Q: A tryptophan sits among the strands at this site on Hcp, the tube protein of the bacterial type VI secretion system. What are we starting from?

Target: MPNVIYMTIETADGDNLSEGASSEESIGAFFKSGHEDEIFVTGFEQKVSVPTDRLTGQVTGNRKHEYLQIRKLIDKSSPLLFQCLAEPKSLNCSLQFFRSADTGSDGQPVHYYSIDLEGAKVVSIITTSPDFLDPANDDISAYEEVRFTYSSITWNHETASSTAIDNWAGE

Starting minibinder: GLEEVEFVLRFDIDEPSMTEASADVMMAWLMVPDPKSLTTEEARAMARALDEANEEGRREAQQ

Predicted complex (target, then binder):
Amino acid sequence: MPNVIYMTIETADGDNLSEGASSEESIGAFFKSGHEDEIFVTGFEQKVSVPTDRLTGQVTGNRKHEYLQIRKLIDKSSPLLFQCLAEPKSLNCSLQFFRSADTGSDGQPVHYYSIDLEGAKVVSIITTSPDFLDPANDDISAYEEVRFTYSSITWNHETASSTAIDNWAGE
Amino acid sequence: GLEEVEFVLRFDIDEPSMTEASADVMMAWLMVPDPKSLTTEEARAMARALDEANEEGRREAQQ
């Protein structure tokens, strides 16, 4: 099993935006049993920066959480996330990272890392439908890139049992 | 003047570069209690280690 990421998204009011996102009806051939109510994430980028001063050679401030961006299939969640741009809602998101089983194990994928976001908001969605007349795109499906900001983030290394929390609400 | 050091964790299902090693480096950075305790060069070294872990994962996936 390759390295994969699945994501859940709920509004602060409890609406499940990822429900059915990876059902067979939603994503067809990419369907995998056990993750039907989770978004299949095909790409991920998280950017954190820290300010520095060249003259002093020192870090001068706290971490700045620039964004977390996913690439995903067009799925049942797509119109719901677009609505979050139109009518912003506070979201709770969880990304679950899986890798291939360890040698000598029972062959089950290992959930090794997770990222949980609180106070998240969708800030950008770019939907791409590759030009099918270009032969370089013959195997490329349409996709979305969704960018989030957040006010609180928790990182968990599930196999090492370590946790880091950062938040900056209203400061 | 003012500059930034950037830490970027990336994954692409077609060319996976994120590995447990790259997640470990990002976690080590995120567990620094006070980033202002670091020099710029220490922060850059951690950012380079993250980039190198991501790139090594990408090269291994291509074998």

A: The binder's first strand pairs with the target's strand from Phe44 to Thr52, and its first helix lies against that tryptophan, Trp155. All structures and outcomes here are computed, with no lab measurement behind them. Each design modifies the incumbent, the best so far.

Q: Binder Glu6 forms a salt bridge with target Lys47, and Leu30 packs against target Trp155. Would binding be better or worse after E6M+L30I?

A: Much worse, by prediction, with no reliable pose. Methionine cannot pair with lysine's charge, and isoleucine's early branch suits helices less well; either could be responsible.

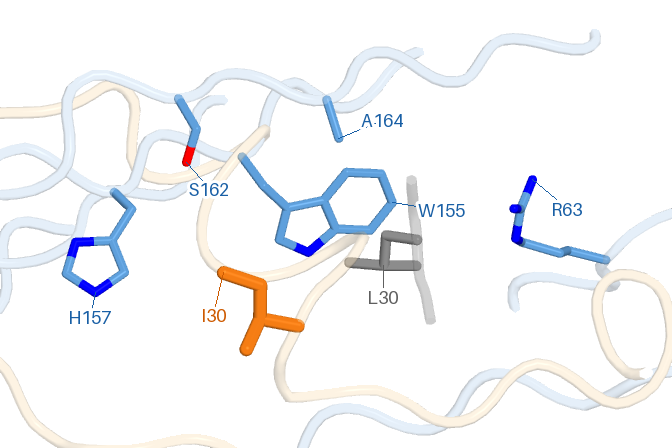
L30I on the earlier pose near Arg63 and Trp155, with the old side chain gray, the new orange and target residues blue. The close-ups each come from a single predicted structure, whose polar contacts are dashed; some don't hold up in repeat predictions, and the text doesn't count them.

Q: Binder Arg10 pairs with target Glu45, Phe11 rests on Asn3, Ile5, Thr42 and Phe44, and Lys36 hydrogen-bonds to Asn62. Is binding gained or reduced with R10P+F11Y+K36R?

A: Gained, in the prediction, making this the incumbent. Tyr11 keeps the ring's packing and adds a hydrogen bond to target Asn3's backbone. That may outweigh losing the Glu45 and Asn62 bonds, though no swap is isolated.

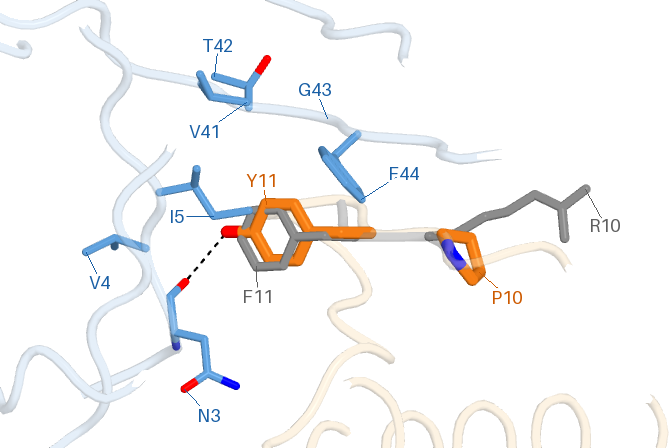
F11Y and R10P near target Asn3, Ile5 and Phe44.

Q: In the first helix, binder Glu20 pairs with target Arg99, and Met27 lies across Trp155 and Ser162 to Ala164. Would E20D+M27T strengthen the grip?

A: No, the predicted grip weakens sharply and the pose is uncertain. Both replacements are shorter and less helix-friendly, so they may fall short of their partners.

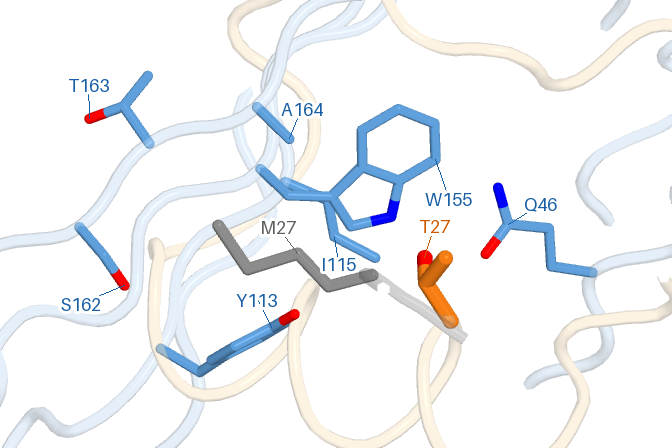
M27T on the earlier pose, near target Trp155 and Ser162 to Ala164.

Q: Binder Tyr11 bonds to target Asn3, Met18 touches Phe44 and Phe97, and Trp29 touches Val50 and Arg63. Is Y11W+M18A+W29F tolerated without loss of affinity?

A: No, predicted affinity falls. Trp11 shifts toward target Glu45 and Ile70, Ala18 makes no lasting contact, and Phe29 loses a backbone bond to Arg63. Binder Ile13 also leaves Phe40 and Thr42, suggesting that this end loosens.

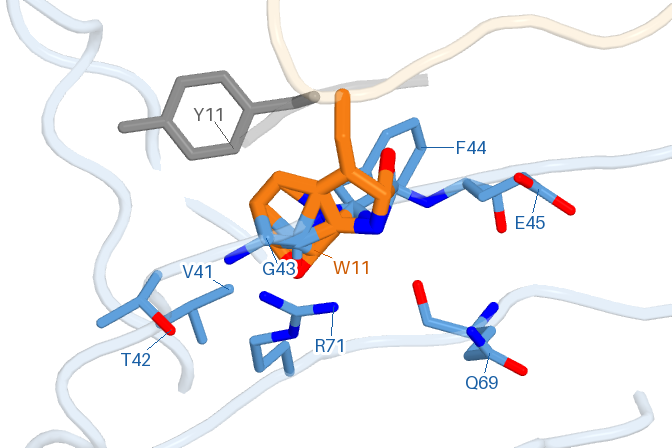
Y11W beside target Gly43, Phe44 and Glu45.

Q: Binder Arg36 rests on target Thr60 and Gly61, Thr39 grazes Gly57 to Val59, and Thr40 bonds to the backbones of Gly57 and Gln58. Would R36K+T39S+T40V bind better or worse than the incumbent?

A: Worse, as modelled. Lys36 regains target Asn62, but Val40 lacks the hydroxyl for threonine's side-chain bonds, and binder Gly1 releases Arg54. Those losses may contribute.

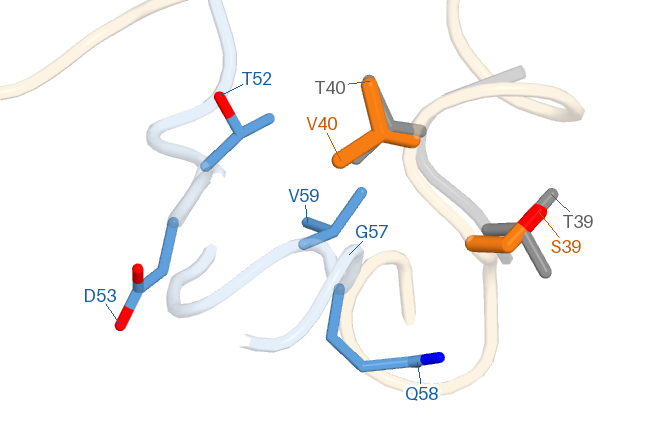
T40V and T39S near target Gly57, Gln58 and Val59.

Q: Binder Pro10 skims target Glu45, Trp29 leans on Val50 and Arg63, and Thr40 holds Gly57 and Gln58. Better or worse after P10R+W29L+T40V?

A: Neither; predicted binding is similar, so the incumbent stays. Arg10 restores the salt bridge to target Glu45, and Leu29 meets Val48 and Arg63. Either these offset the lost hydroxyl, or it matters little.

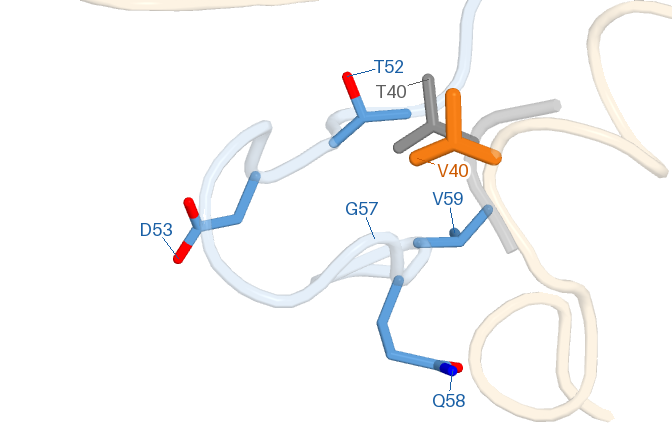
T40V near target Thr52, Gly57 and Gln58.

Q: On the binder's strand, Glu3 pairs with target Arg54, and Asp12 with Arg71. Is binding gained or reduced with E3Q+D12E?

A: Greatly reduced, by prediction, without a dependable pose. Gln3 gives up its charge, while Glu12 keeps the charge but lengthens it; either might upset a salt bridge.

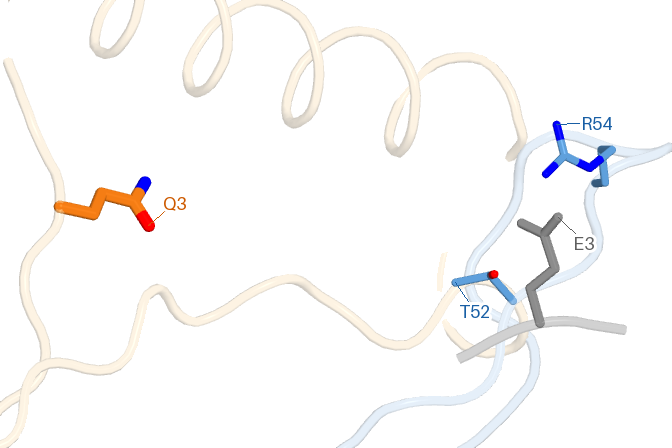
E3Q on the earlier pose, near target Thr52 and Arg54.

Q: Binder Leu2 brushes target Thr52, Glu3 pairs with Arg54, and Leu9 packs against Phe44. Would L2T+E3S+L9I tighten the grip?

A: No, the modelled grip is far weaker. Strand pairing survives and Ile9 touches target Trp155, but Thr2 has no lasting contact and Ser3 lacks the salt bridge. Both designs neutralizing position 3 fare badly, hinting that its charge matters.

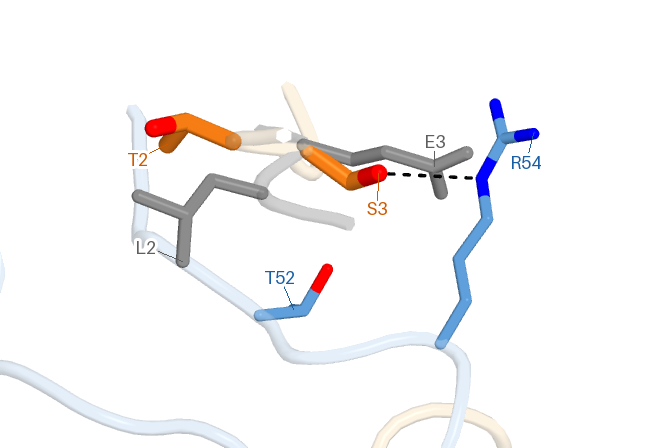
E3S and L2T near target Thr52 and Arg54.

Q: Binder Phe7 pairs with and packs against target Val48, while Ala43 grazes Val50 and Val59. Is F7M+A43S tolerated?

A: No, much predicted affinity is lost, and no trustworthy pose emerges. A flexible chain replacing the ring, or a hydroxyl beside valines, could spoil nonpolar packing.

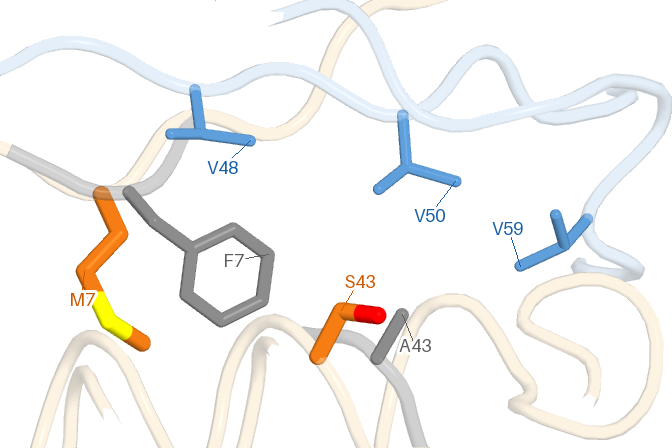
F7M and A43S near target Val48, Val50 and Val59.

Q: Binder Glu4 touches target Ser49 near the like-charged Glu66, and Thr40 bonds to Gly57 and Gln58. How would E4K+T40V compare with the incumbent?

A: It is predicted to bind far worse, with its placement unresolved. Val40 appeared in a design that held level, so suspicion falls on Lys4. Target Lys64 may repel it, despite Glu66 nearby.

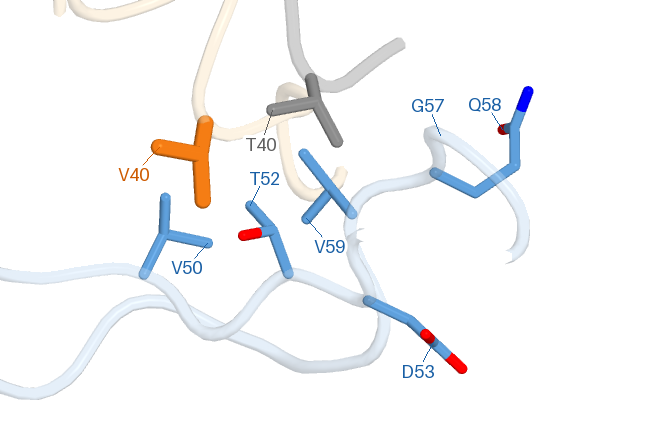
T40V on the earlier pose, near target Thr52, Gly57 and Gln58.

Q: Binder Gly1 makes a backbone bond to target Arg54, and Thr39 skims Gly57 to Val59. Better or worse after G1Q+T39Q?

A: Much worse, apparently: the prediction finds no convincing pose. Both swaps add bulk, but these sparse contacts don't explain so large a drop.

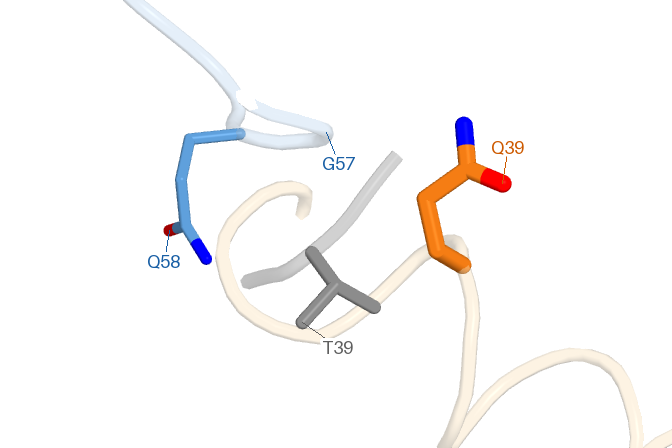
T39Q on the earlier pose, near target Gly57 and Gln58.

Q: Binder Asp12 pairs with target Arg71, and Thr40 nestles against Thr52 and Gly57. Is binding gained or reduced with D12Q+T40Y?

A: Steeply reduced in the prediction, leaving the pose in doubt. Glutamine cannot form the salt bridge, and tyrosine may be too large for threonine's niche.

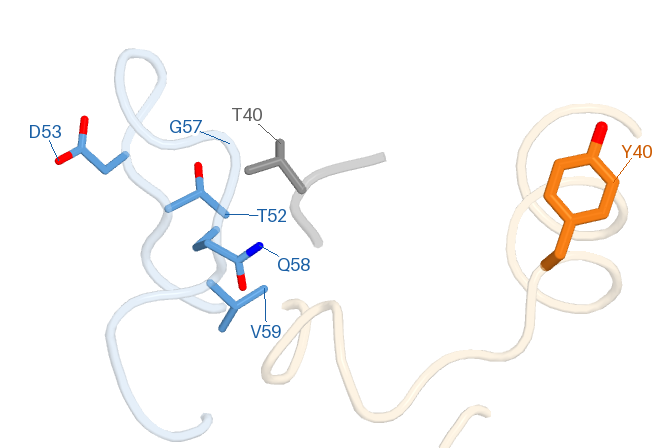
T40Y on the earlier pose, near target Thr52, Gly57 and Gln58.

Q: Binder Ser17 and Val25 make no lasting target contact, and Ala43 grazes target Val50 and Val59. Would S17G+V25L+A43V strengthen the grip?

A: Yes, predicted binding strengthens, and this becomes the incumbent. Contacts don't explain it: Gly17 and Leu25 stay off the target, Val43 still only grazes it, and backbone bonds to target Tyr113 and Val59 disappear. Perhaps the binder's own fold benefits.

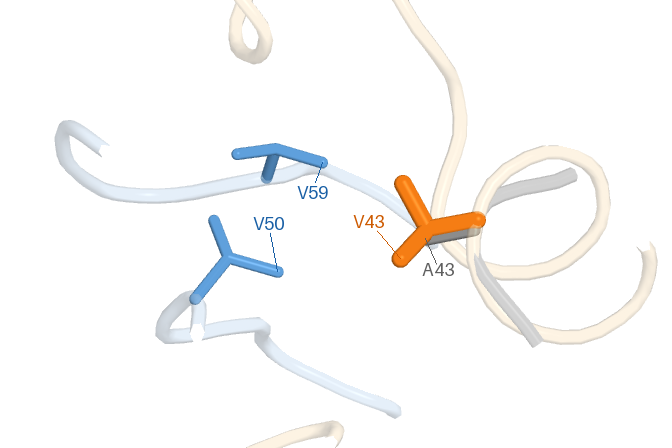
A43V near target Val50 and Val59.

Q: Binder Leu9 packs against target Phe44 and Trp155, Ile13 against Phe40 and Thr42, and Glu20 pairs with Arg99. Is L9A+I13S+E20L tolerated?

A: No, expected affinity drops heavily, with no credible pose. Two hydrophobic side chains shrink and a salt bridge becomes impossible, so the blame can't be divided.

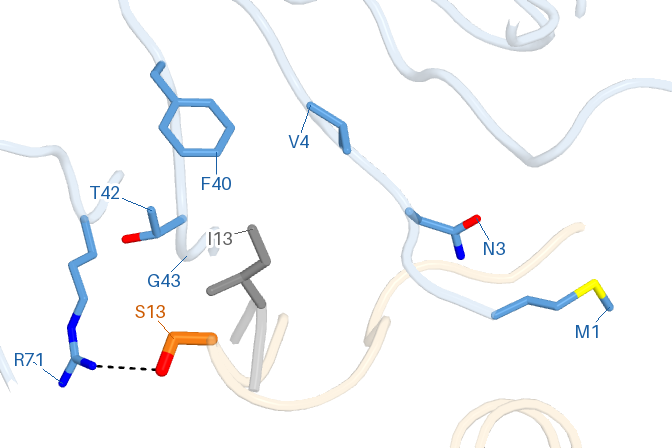
I13S near target Phe40 and Thr42.

Q: Binder Glu4 sits near target Glu66, Phe7 on Val48, and Met27 on Trp155. Would E4R+F7I+M27E bind better or worse than the incumbent?

A: Far worse, by prediction, and the pose is unsettled. Position 4 again turns positive and position 7 again loses its ring, while Glu27 probably puts a charge where nonpolar packing fits better.

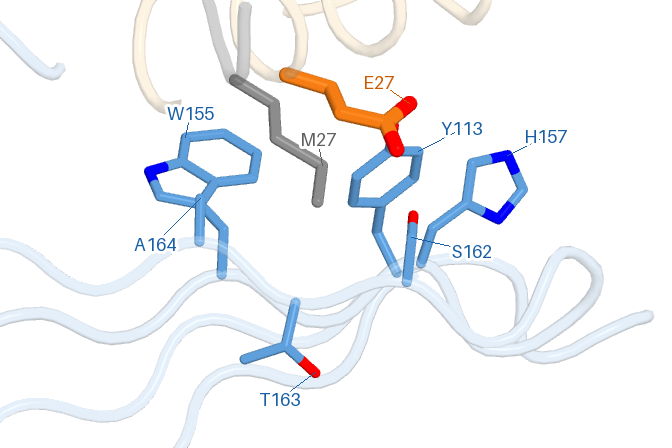
M27E on the earlier pose, near target Tyr113, Trp155 and Ala164.

Q: Binder Glu6 pairs with target Lys47, Asp12 with Arg71, and Thr39 brushes Gly57 and Val59. Better or worse after E6N+D12Y+T39L?

A: Much worse, as computed, with no firm pose. Removing two acids that face positive target residues is a plausible cause, though the bulkier Leu39 could contribute.

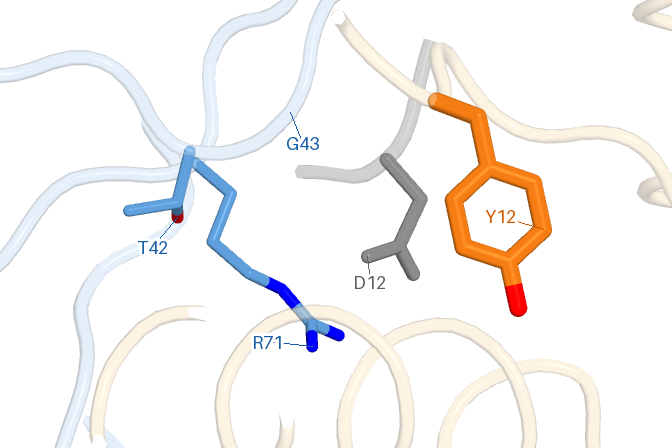
D12Y near target Thr42, Gly43 and Arg71.

Q: In the binder's loops, Pro16 has no lasting target contact, and Thr39 skims target Gly57 and Val59. Is binding gained or reduced with P16G+T39S?

A: Gained, by prediction, so both swaps are kept. Gly16 just reaches target Met1, Ser39 skims the same residues as before, and binder Leu30 recovers a backbone bond to Arg63. Glycine may relax the loop, but the contacts offer no clear explanation.

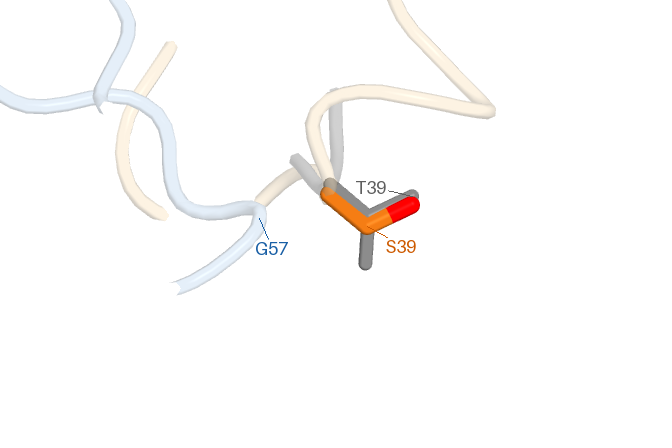
T39S beside target Gly57.

Q: Which design comes out best?

A: That last one, predicted to bind far better than the start, with a confident interface. It carries R10P+F11Y+K36R, S17G+V25L+A43V and P16G+T39S.

Final sequence: GLEEVEFVLPYDIDEGGMTEASADLMMAWLMVPDPRSLSTEEVRAMARALDEANEEGRREAQQ

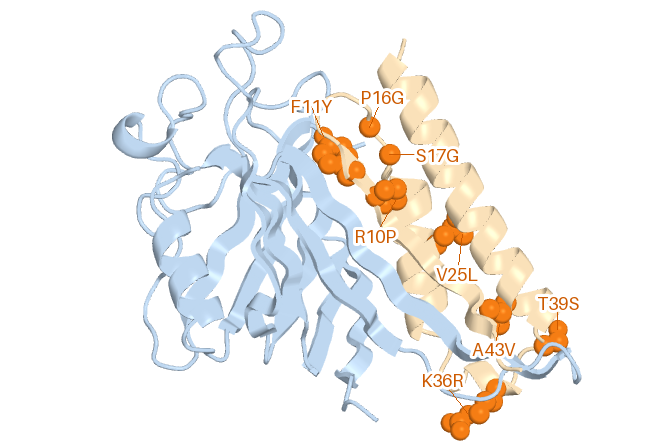
The final complex, with the target pale blue, the binder pale orange and side chains changed from the start as orange spheres.

Q: What does this target want from a binder?

A: Swaps always came in groups, so single positions are inferences. The predictions favor a strand paired along target Phe44 to Thr52, with binder Glu3, Glu4, Glu6 and Asp12 facing Arg54, Lys64, Lys47 and Arg71, and helical Glu20 reaching Arg99.

They favor hydrophobic Phe7, Leu9, Ile13 and Met18, with Met27 and Leu30 against target Trp155. Binder Tyr11 offers both a ring for packing and a hydroxyl for the target's backbone. Small residues suit binder positions 16, 17 and 39, and threonine suits 40, although valine can be accommodated.

They disfavor neutralizing, reversing or resizing those acids, shrinking or charging the hydrophobic side chains, and adding bulk at binder positions 11, 39 and 40.